A tryptophan sits on a helix at the heart of this site, offering a broad ring to lean against and an NH that can donate a hydrogen bond. Around it lie greasy side chains and two acidic loop residues. Our target is the PTS HPr component phosphorylation site from Gemmiger, and our binder is a nanobody, numbered sequentially along its chain. Every structure and binding effect I describe comes from computation, with nothing measured at the bench.

Here is the target: MVAHLLTASRAPGSTLDTGAEDAADCVRLFWRSFIMVKQVKVSNFTEVKGIVSAAAKCYNDVGVHDMKGSIADAKSILGMMSLDYSHPVKIVCEDERDLNSVVNAIKQ

And here is the starting nanobody: QVQLVESGGGLVQAGGSLRLSCAASGSNLFILGMGWYRQAPGKQRELVAAILRSGRIEYADSVKGRFTLSRDNAKNTVYLQMNSLKPEDTAVYYCNVYQGEDYWGQGTQVTVSS

Backbone model:
Amino acid sequence: MVAHLLTASRAPGSTLDTGAEDAADCVRLFWRSFIMVKQVKVSNFTEVKGIVSAAAKCYNDVGVHDMKGSIADAKSILGMMSLDYSHPVKIVCEDERDLNSVVNAIKQ
Amino acid sequence: QVQLVESGGGLVQAGGSLRLSCAASGSNLFILGMGWYRQAPGKQRELVAAILRSGRIEYADSVKGRFTLSRDNAKNTVYLQMNSLKPEDTAVYYCNVYQGEDYWGQGTQVTVSS
């Protein structure tokens, strides 16, 4: 079985390409072409509040994943308070500009 | 983590219709995308239709105009309305949910007889 990256050839919105290692690999790459991810260290509650405030201004929803697999809506302060910040967390969004605005809020 | 319950599928004559549904459940859901893939015997699994959290929808070229994907956010459920079915649509249809990693349903058989 010869597989292609499902989304490797084009911008988001392209038809599927099934030429990756196998169909499962092509599926995983499909989602990565639409969902942007940045890993950040969140050190204190001020930074948590900054993330929530910035995400609230975003058109797109923003998610945050901790190392244990827990997930929160970045627009929910209560959800964000439930995460484990002992390790870097992953911030995820469909839009790179919205993602960057949230990541940049940590530095403020 | 995420549990998927698929329903629908079955045997239908060419030209007919079927509606598949897939409900996602779990604690602290933040679903980034949901969709349907299909796999016919001896073929690779291929995208049929997918919807992103934003509402953006993608279809395979082979199903555009015949299949419609919709979502009920309150139930974390997607529906695939399959109209004008052809024998080449015969496959096992798998629900796929993306939440930082992929989750897959068990698959449901769709068989379209000529």

That tryptophan is the target's W31. All replacements are in the binder.

We begin with M34E/R53G, and predicted binding suffers badly. The binder's M34, in CDR1, only grazes the target's W31, while R53, in CDR2, makes a salt bridge to the target's D61 and a backbone hydrogen bond to E94. Glycine cannot make that bridge, but with two replacements and no reliable pose, we cannot yet assign blame.

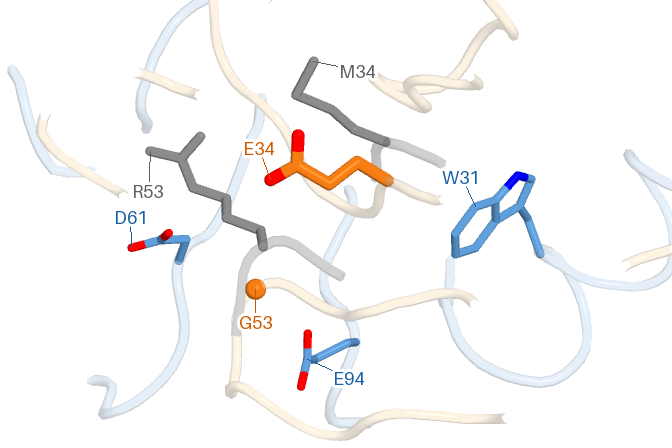
M34E/R53G near the target's W31, D61 and E94, with old side chains gray, new ones orange and target residues blue. The close-ups each come from a single predicted structure, whose polar contacts are dashed; only those that persist from model to model count as bonds in the text.

Swapped into the starting design, L52H severely impairs predicted binding. This CDR2 leucine nestles among the target's W31, F34, I35 and E94. Histidine yields no trustworthy pose, perhaps because it is too polar for these mostly greasy neighbors.

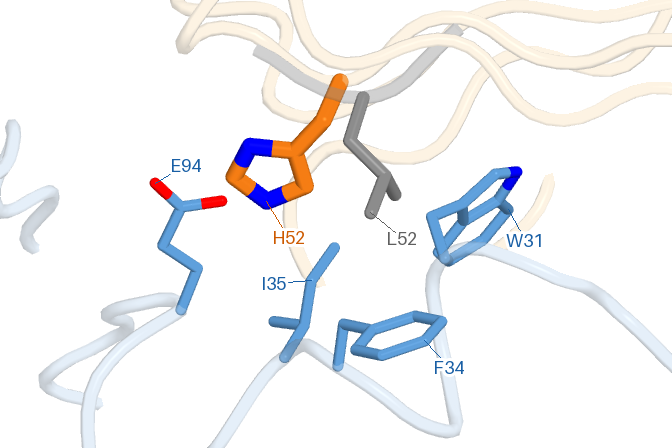
L52H with the target's W31, F34, I35 and E94.

Next comes F30G/Q99F, predicted to bind more loosely. The binder's F30, in CDR1, covers the target's D61, V62, G63, I71 and D73, and Q99, in CDR3, touches I71. Losing the broad ring at 30 is a plausible cost, though the new pose is uncertain and neither replacement is isolated.

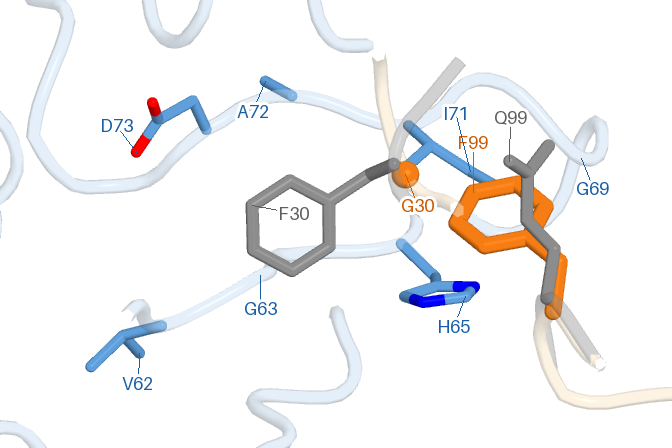
F30G/Q99F laid onto the earlier pose, near the target's G63, I71 and D73.

With R53N/R56F, modelled binding falls sharply. Both CDR2 arginines go, one paired with the target's D61, the other lying against F34. Again no dependable pose emerges, and again the charge at 53 is a suspect.

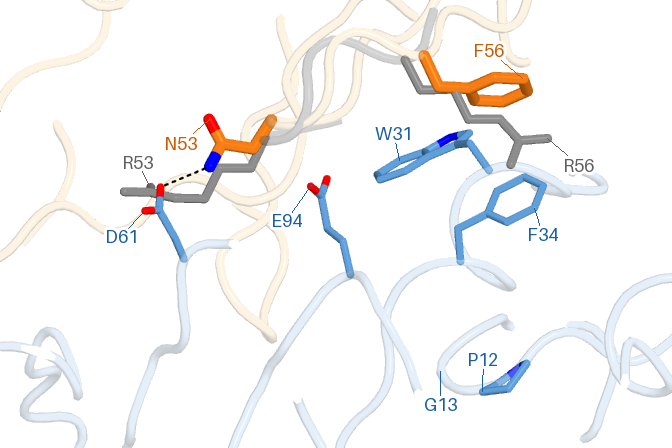
R53N/R56F with the target's F34, D61 and E94.

On its own, M34E boosts predicted binding and gives us the best design so far. The pose shifts, yet glutamate only brushes the target's W31, as methionine did, so the contacts don't explain the gain. The result does point to R53G as the earlier pair's problem.

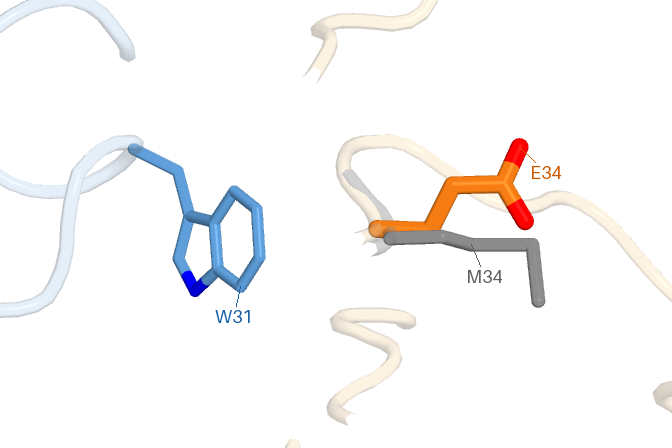
M34E beside the target's W31.

Building on that, L32W/N96I is predicted to bind more tightly, and we keep both. In CDR1, leucine reached only the target's V92. In a shifted pose, tryptophan spreads over I35, V62, G63, V92, C93 and E94, and hydrogen-bonds to H65. In CDR3, isoleucine trades asparagine's hydrogen bond to the target's W31 for greasy contact with L29 and W31. The big ring looks well suited to this surface, but the credit belongs to the pair.

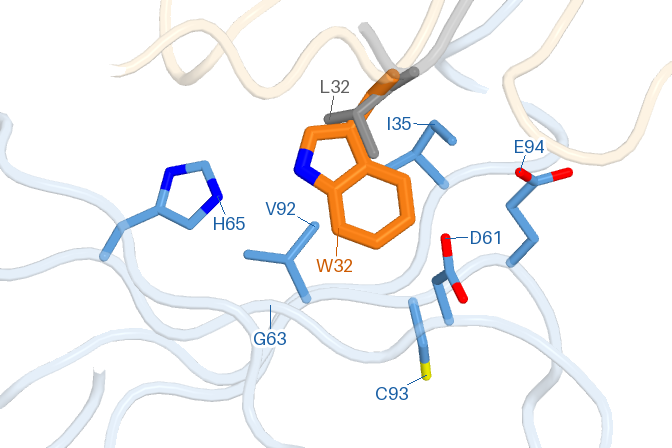
L32W with the target's I35, G63, H65 and V92.

As for F30L/I96L, predicted binding suffers. Leucine at the binder's position 30 keeps the target's I71 but lets go of G63 and D73, while leucine at 96 keeps W31 and loses L29. Both stay hydrophobic, so shape and reach probably matter.

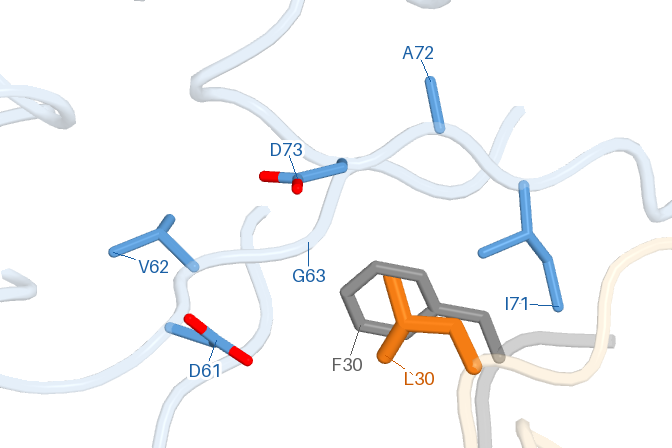
F30L with the target's G63, I71 and D73.

Put into the best design so far, Y98P greatly weakens modelled binding. This CDR3 tyrosine spans the target's W31 and I35, whereas proline reaches only W31. The pose moves, and the binder's R53 loses its backbone bond to E94. Removing the aromatic ring and constraining the backbone may both contribute.

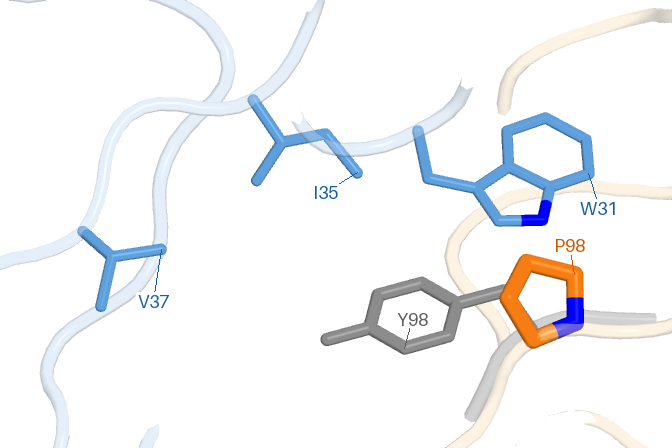
Y98P with the target's W31, I35 and V37.

Now N28S, which is predicted to bind about as well as the best design so far. Neither side chain at this CDR1 position holds a steady contact with the target, and asparagine stays.

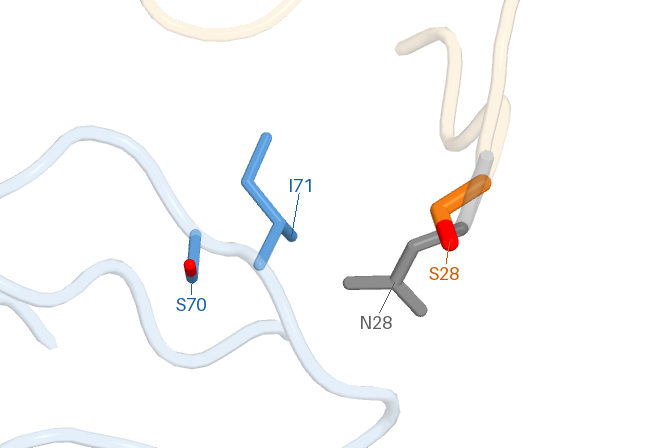
N28S near the target's S70 and I71.

With S54E, computed binding worsens. The CDR2 serine hydrogen-bonds to the target's E94, both directly and through a backbone contact. Glutamate retains only the backbone bond and brings negative charge up against E94, so repulsion is a likely explanation.

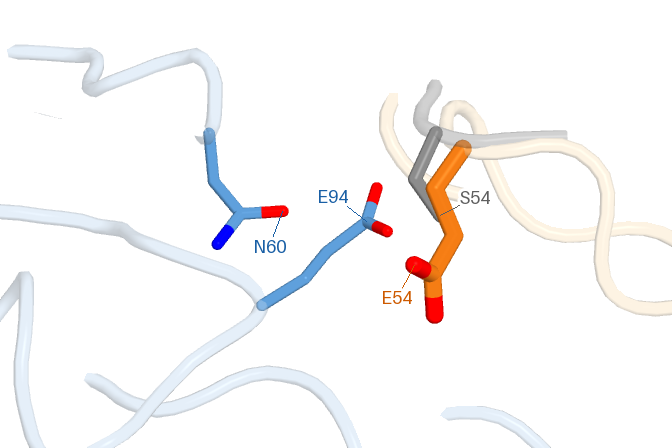
S54E with the target's N60 and E94.

Introducing R53K/D102R heavily impairs predicted binding. Lysine preserves the salt bridge to the target's D61. In CDR3, however, the binder's D102 had a hydrogen bond to the target's W31 and a salt bridge to R32. Arginine loses both, touching D17 and L29 in a shifted pose. That charge reversal seems the likelier culprit.

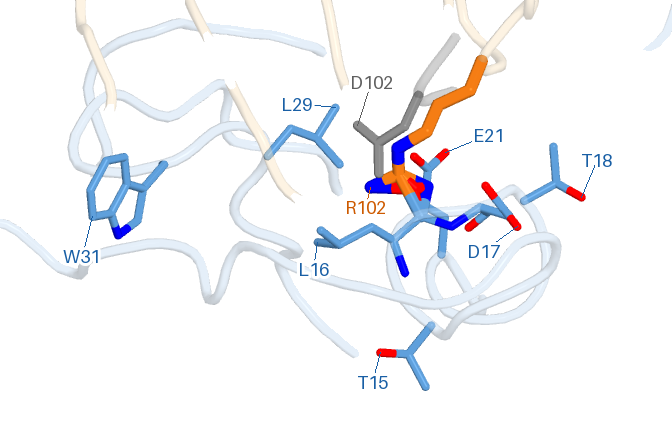
D102R with the target's D17, L29 and W31.

Consider I57T/N96/G100L, where N96 is restored by the replacement I96N: predicted binding is tighter, and this becomes the best design so far. Position 57, in CDR2, makes no lasting target contact either way. Asparagine at 96 regains its hydrogen bond to the target's W31. In CDR3, glycine at 100 hardly met the target's H65, whereas leucine settles against V37, H65 and V92. Covering those valines plausibly helps, but the pose shifts and all three replacements arrive together.

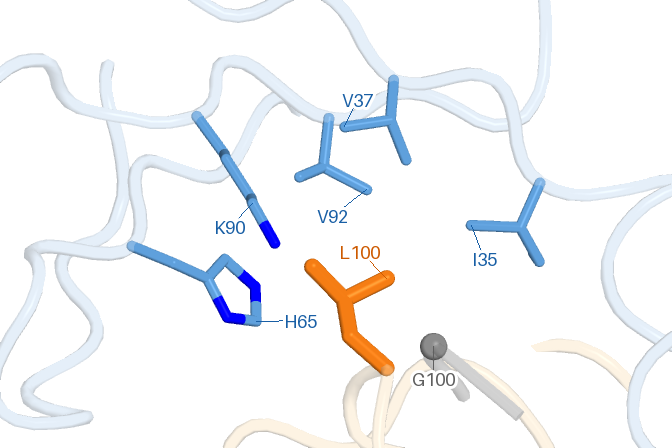
G100L with the target's V37, H65 and V92.

For Q99R, modelled binding is essentially unaffected. Both long side chains rest against the target's I71, and the added charge finds no partner. We keep glutamine.

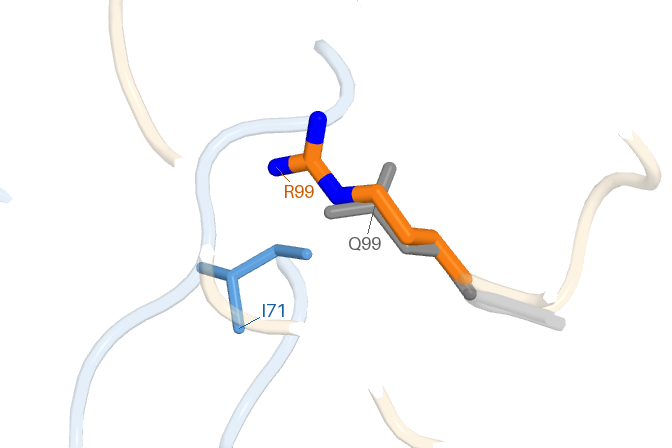
Q99R beside the target's I71.

Swapped into the same design, L100K sharply impairs predicted binding. The pose changes, and lysine leaves the target's V37 and V92, merely skimming H65, G69 and I71. A charged tip presumably fits poorly where leucine covered hydrophobic surface.

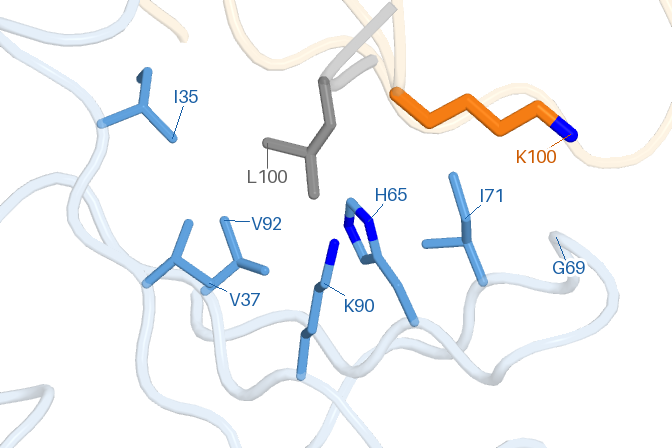
L100K with the target's V37, H65, I71 and V92.

Then L52M, whose predicted binding is about level with the best design so far. Methionine meets the target's W31, F34 and E94 just as leucine does, suggesting room for another flexible, greasy chain. Leucine stays.

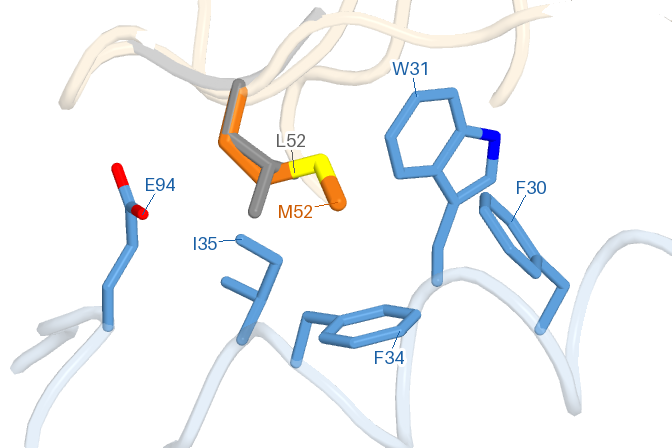
L52M with the target's W31, F34 and E94.

With R53K alone, predicted binding is much the same, and we retain arginine. Lysine keeps the salt bridge to the target's D61 and the backbone bond to E94, so positive charge appears to be what counts. This strengthens the case against D102R, although the surrounding design has changed since.

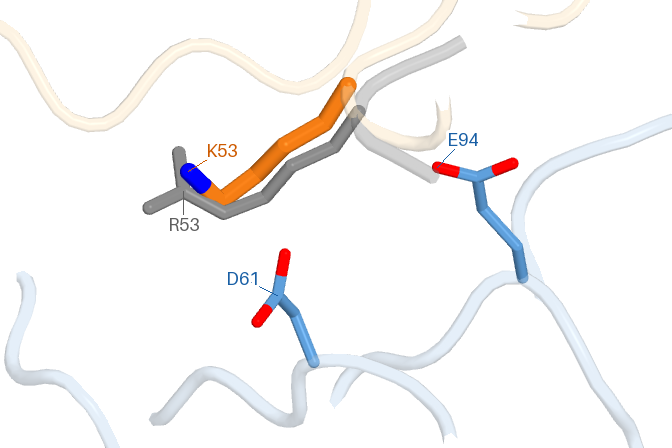
R53K with the target's D61 and E94.

Bringing in F30Y/L52W/R53L weakens computed binding. Tyrosine holds the target's I71 but loses G63 and D73. Tryptophan adds contact with the target's F30, while leucine at 53 gives up the D61 salt bridge and the E94 bond. The pose shifts, pulling the binder's E58 off the target's F30 and F34. Any of the three could be responsible.

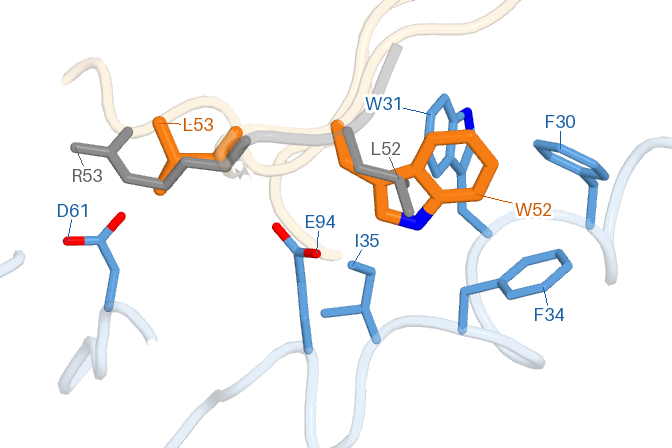
L52W/R53L with the target's F30, W31, F34, D61 and E94.

And Y98E is predicted to bind far more loosely. Glutamate still touches the target's W31 and I35, but the pose moves and the binder's D102 loses its hydrogen bond to W31. Taken with proline, this suggests that these hydrophobic neighbors prefer an aromatic partner.

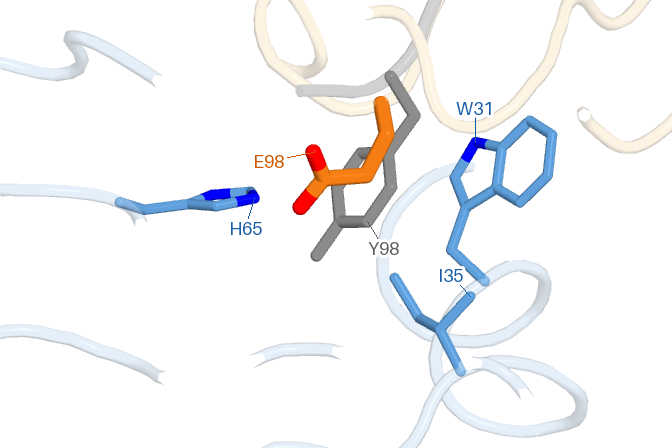
Y98E with the target's W31, I35 and H65, the old binder laid onto the new pose.

The best design overall therefore carries L32W/M34E/I57T/G100L. It has a confidently modelled interface and is predicted to bind far better than the start.

Here is its sequence: QVQLVESGGGLVQAGGSLRLSCAASGSNLFIWGEGWYRQAPGKQRELVAAILRSGRTEYADSVKGRFTLSRDNAKNTVYLQMNSLKPEDTAVYYCNVYQLEDYWGQGTQVTVSS

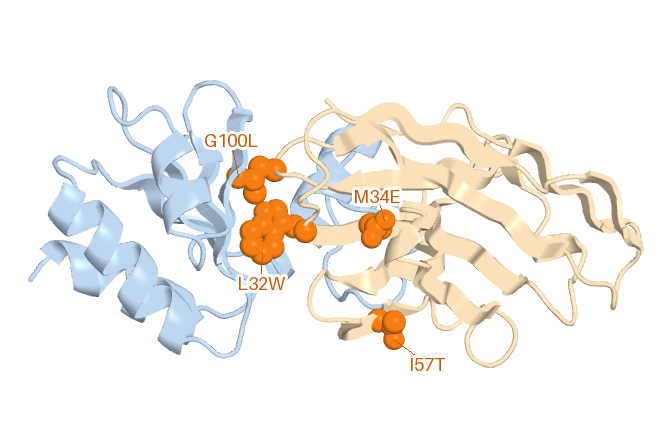
The whole final complex, target pale blue and binder pale orange, with side chains that differ from the start as orange spheres.

So what does this target want? The predictions favor surrounding its W31 with both grease and hydrogen bonds: leucine or methionine at the binder's 52, tyrosine at 98, and N96 and D102 as acceptors. Along the target's strands, they favor leucine at 100 and, on evidence from combined replacements, phenylalanine at 30 and tryptophan at 32. Facing the target's acidic D61 and E94, they favor arginine or lysine at 53 and serine at 54. Glutamate at 34 is favored for reasons the contacts leave open, while 28 and 99 tolerate the single replacements tried.

The predictions argue against charge on the greasy patches at 98 and 100, proline at 98, histidine at 52 and an acid at 54. They probably also argue against shrinking the ring at 30, neutralizing 53 or reversing the charge at 102.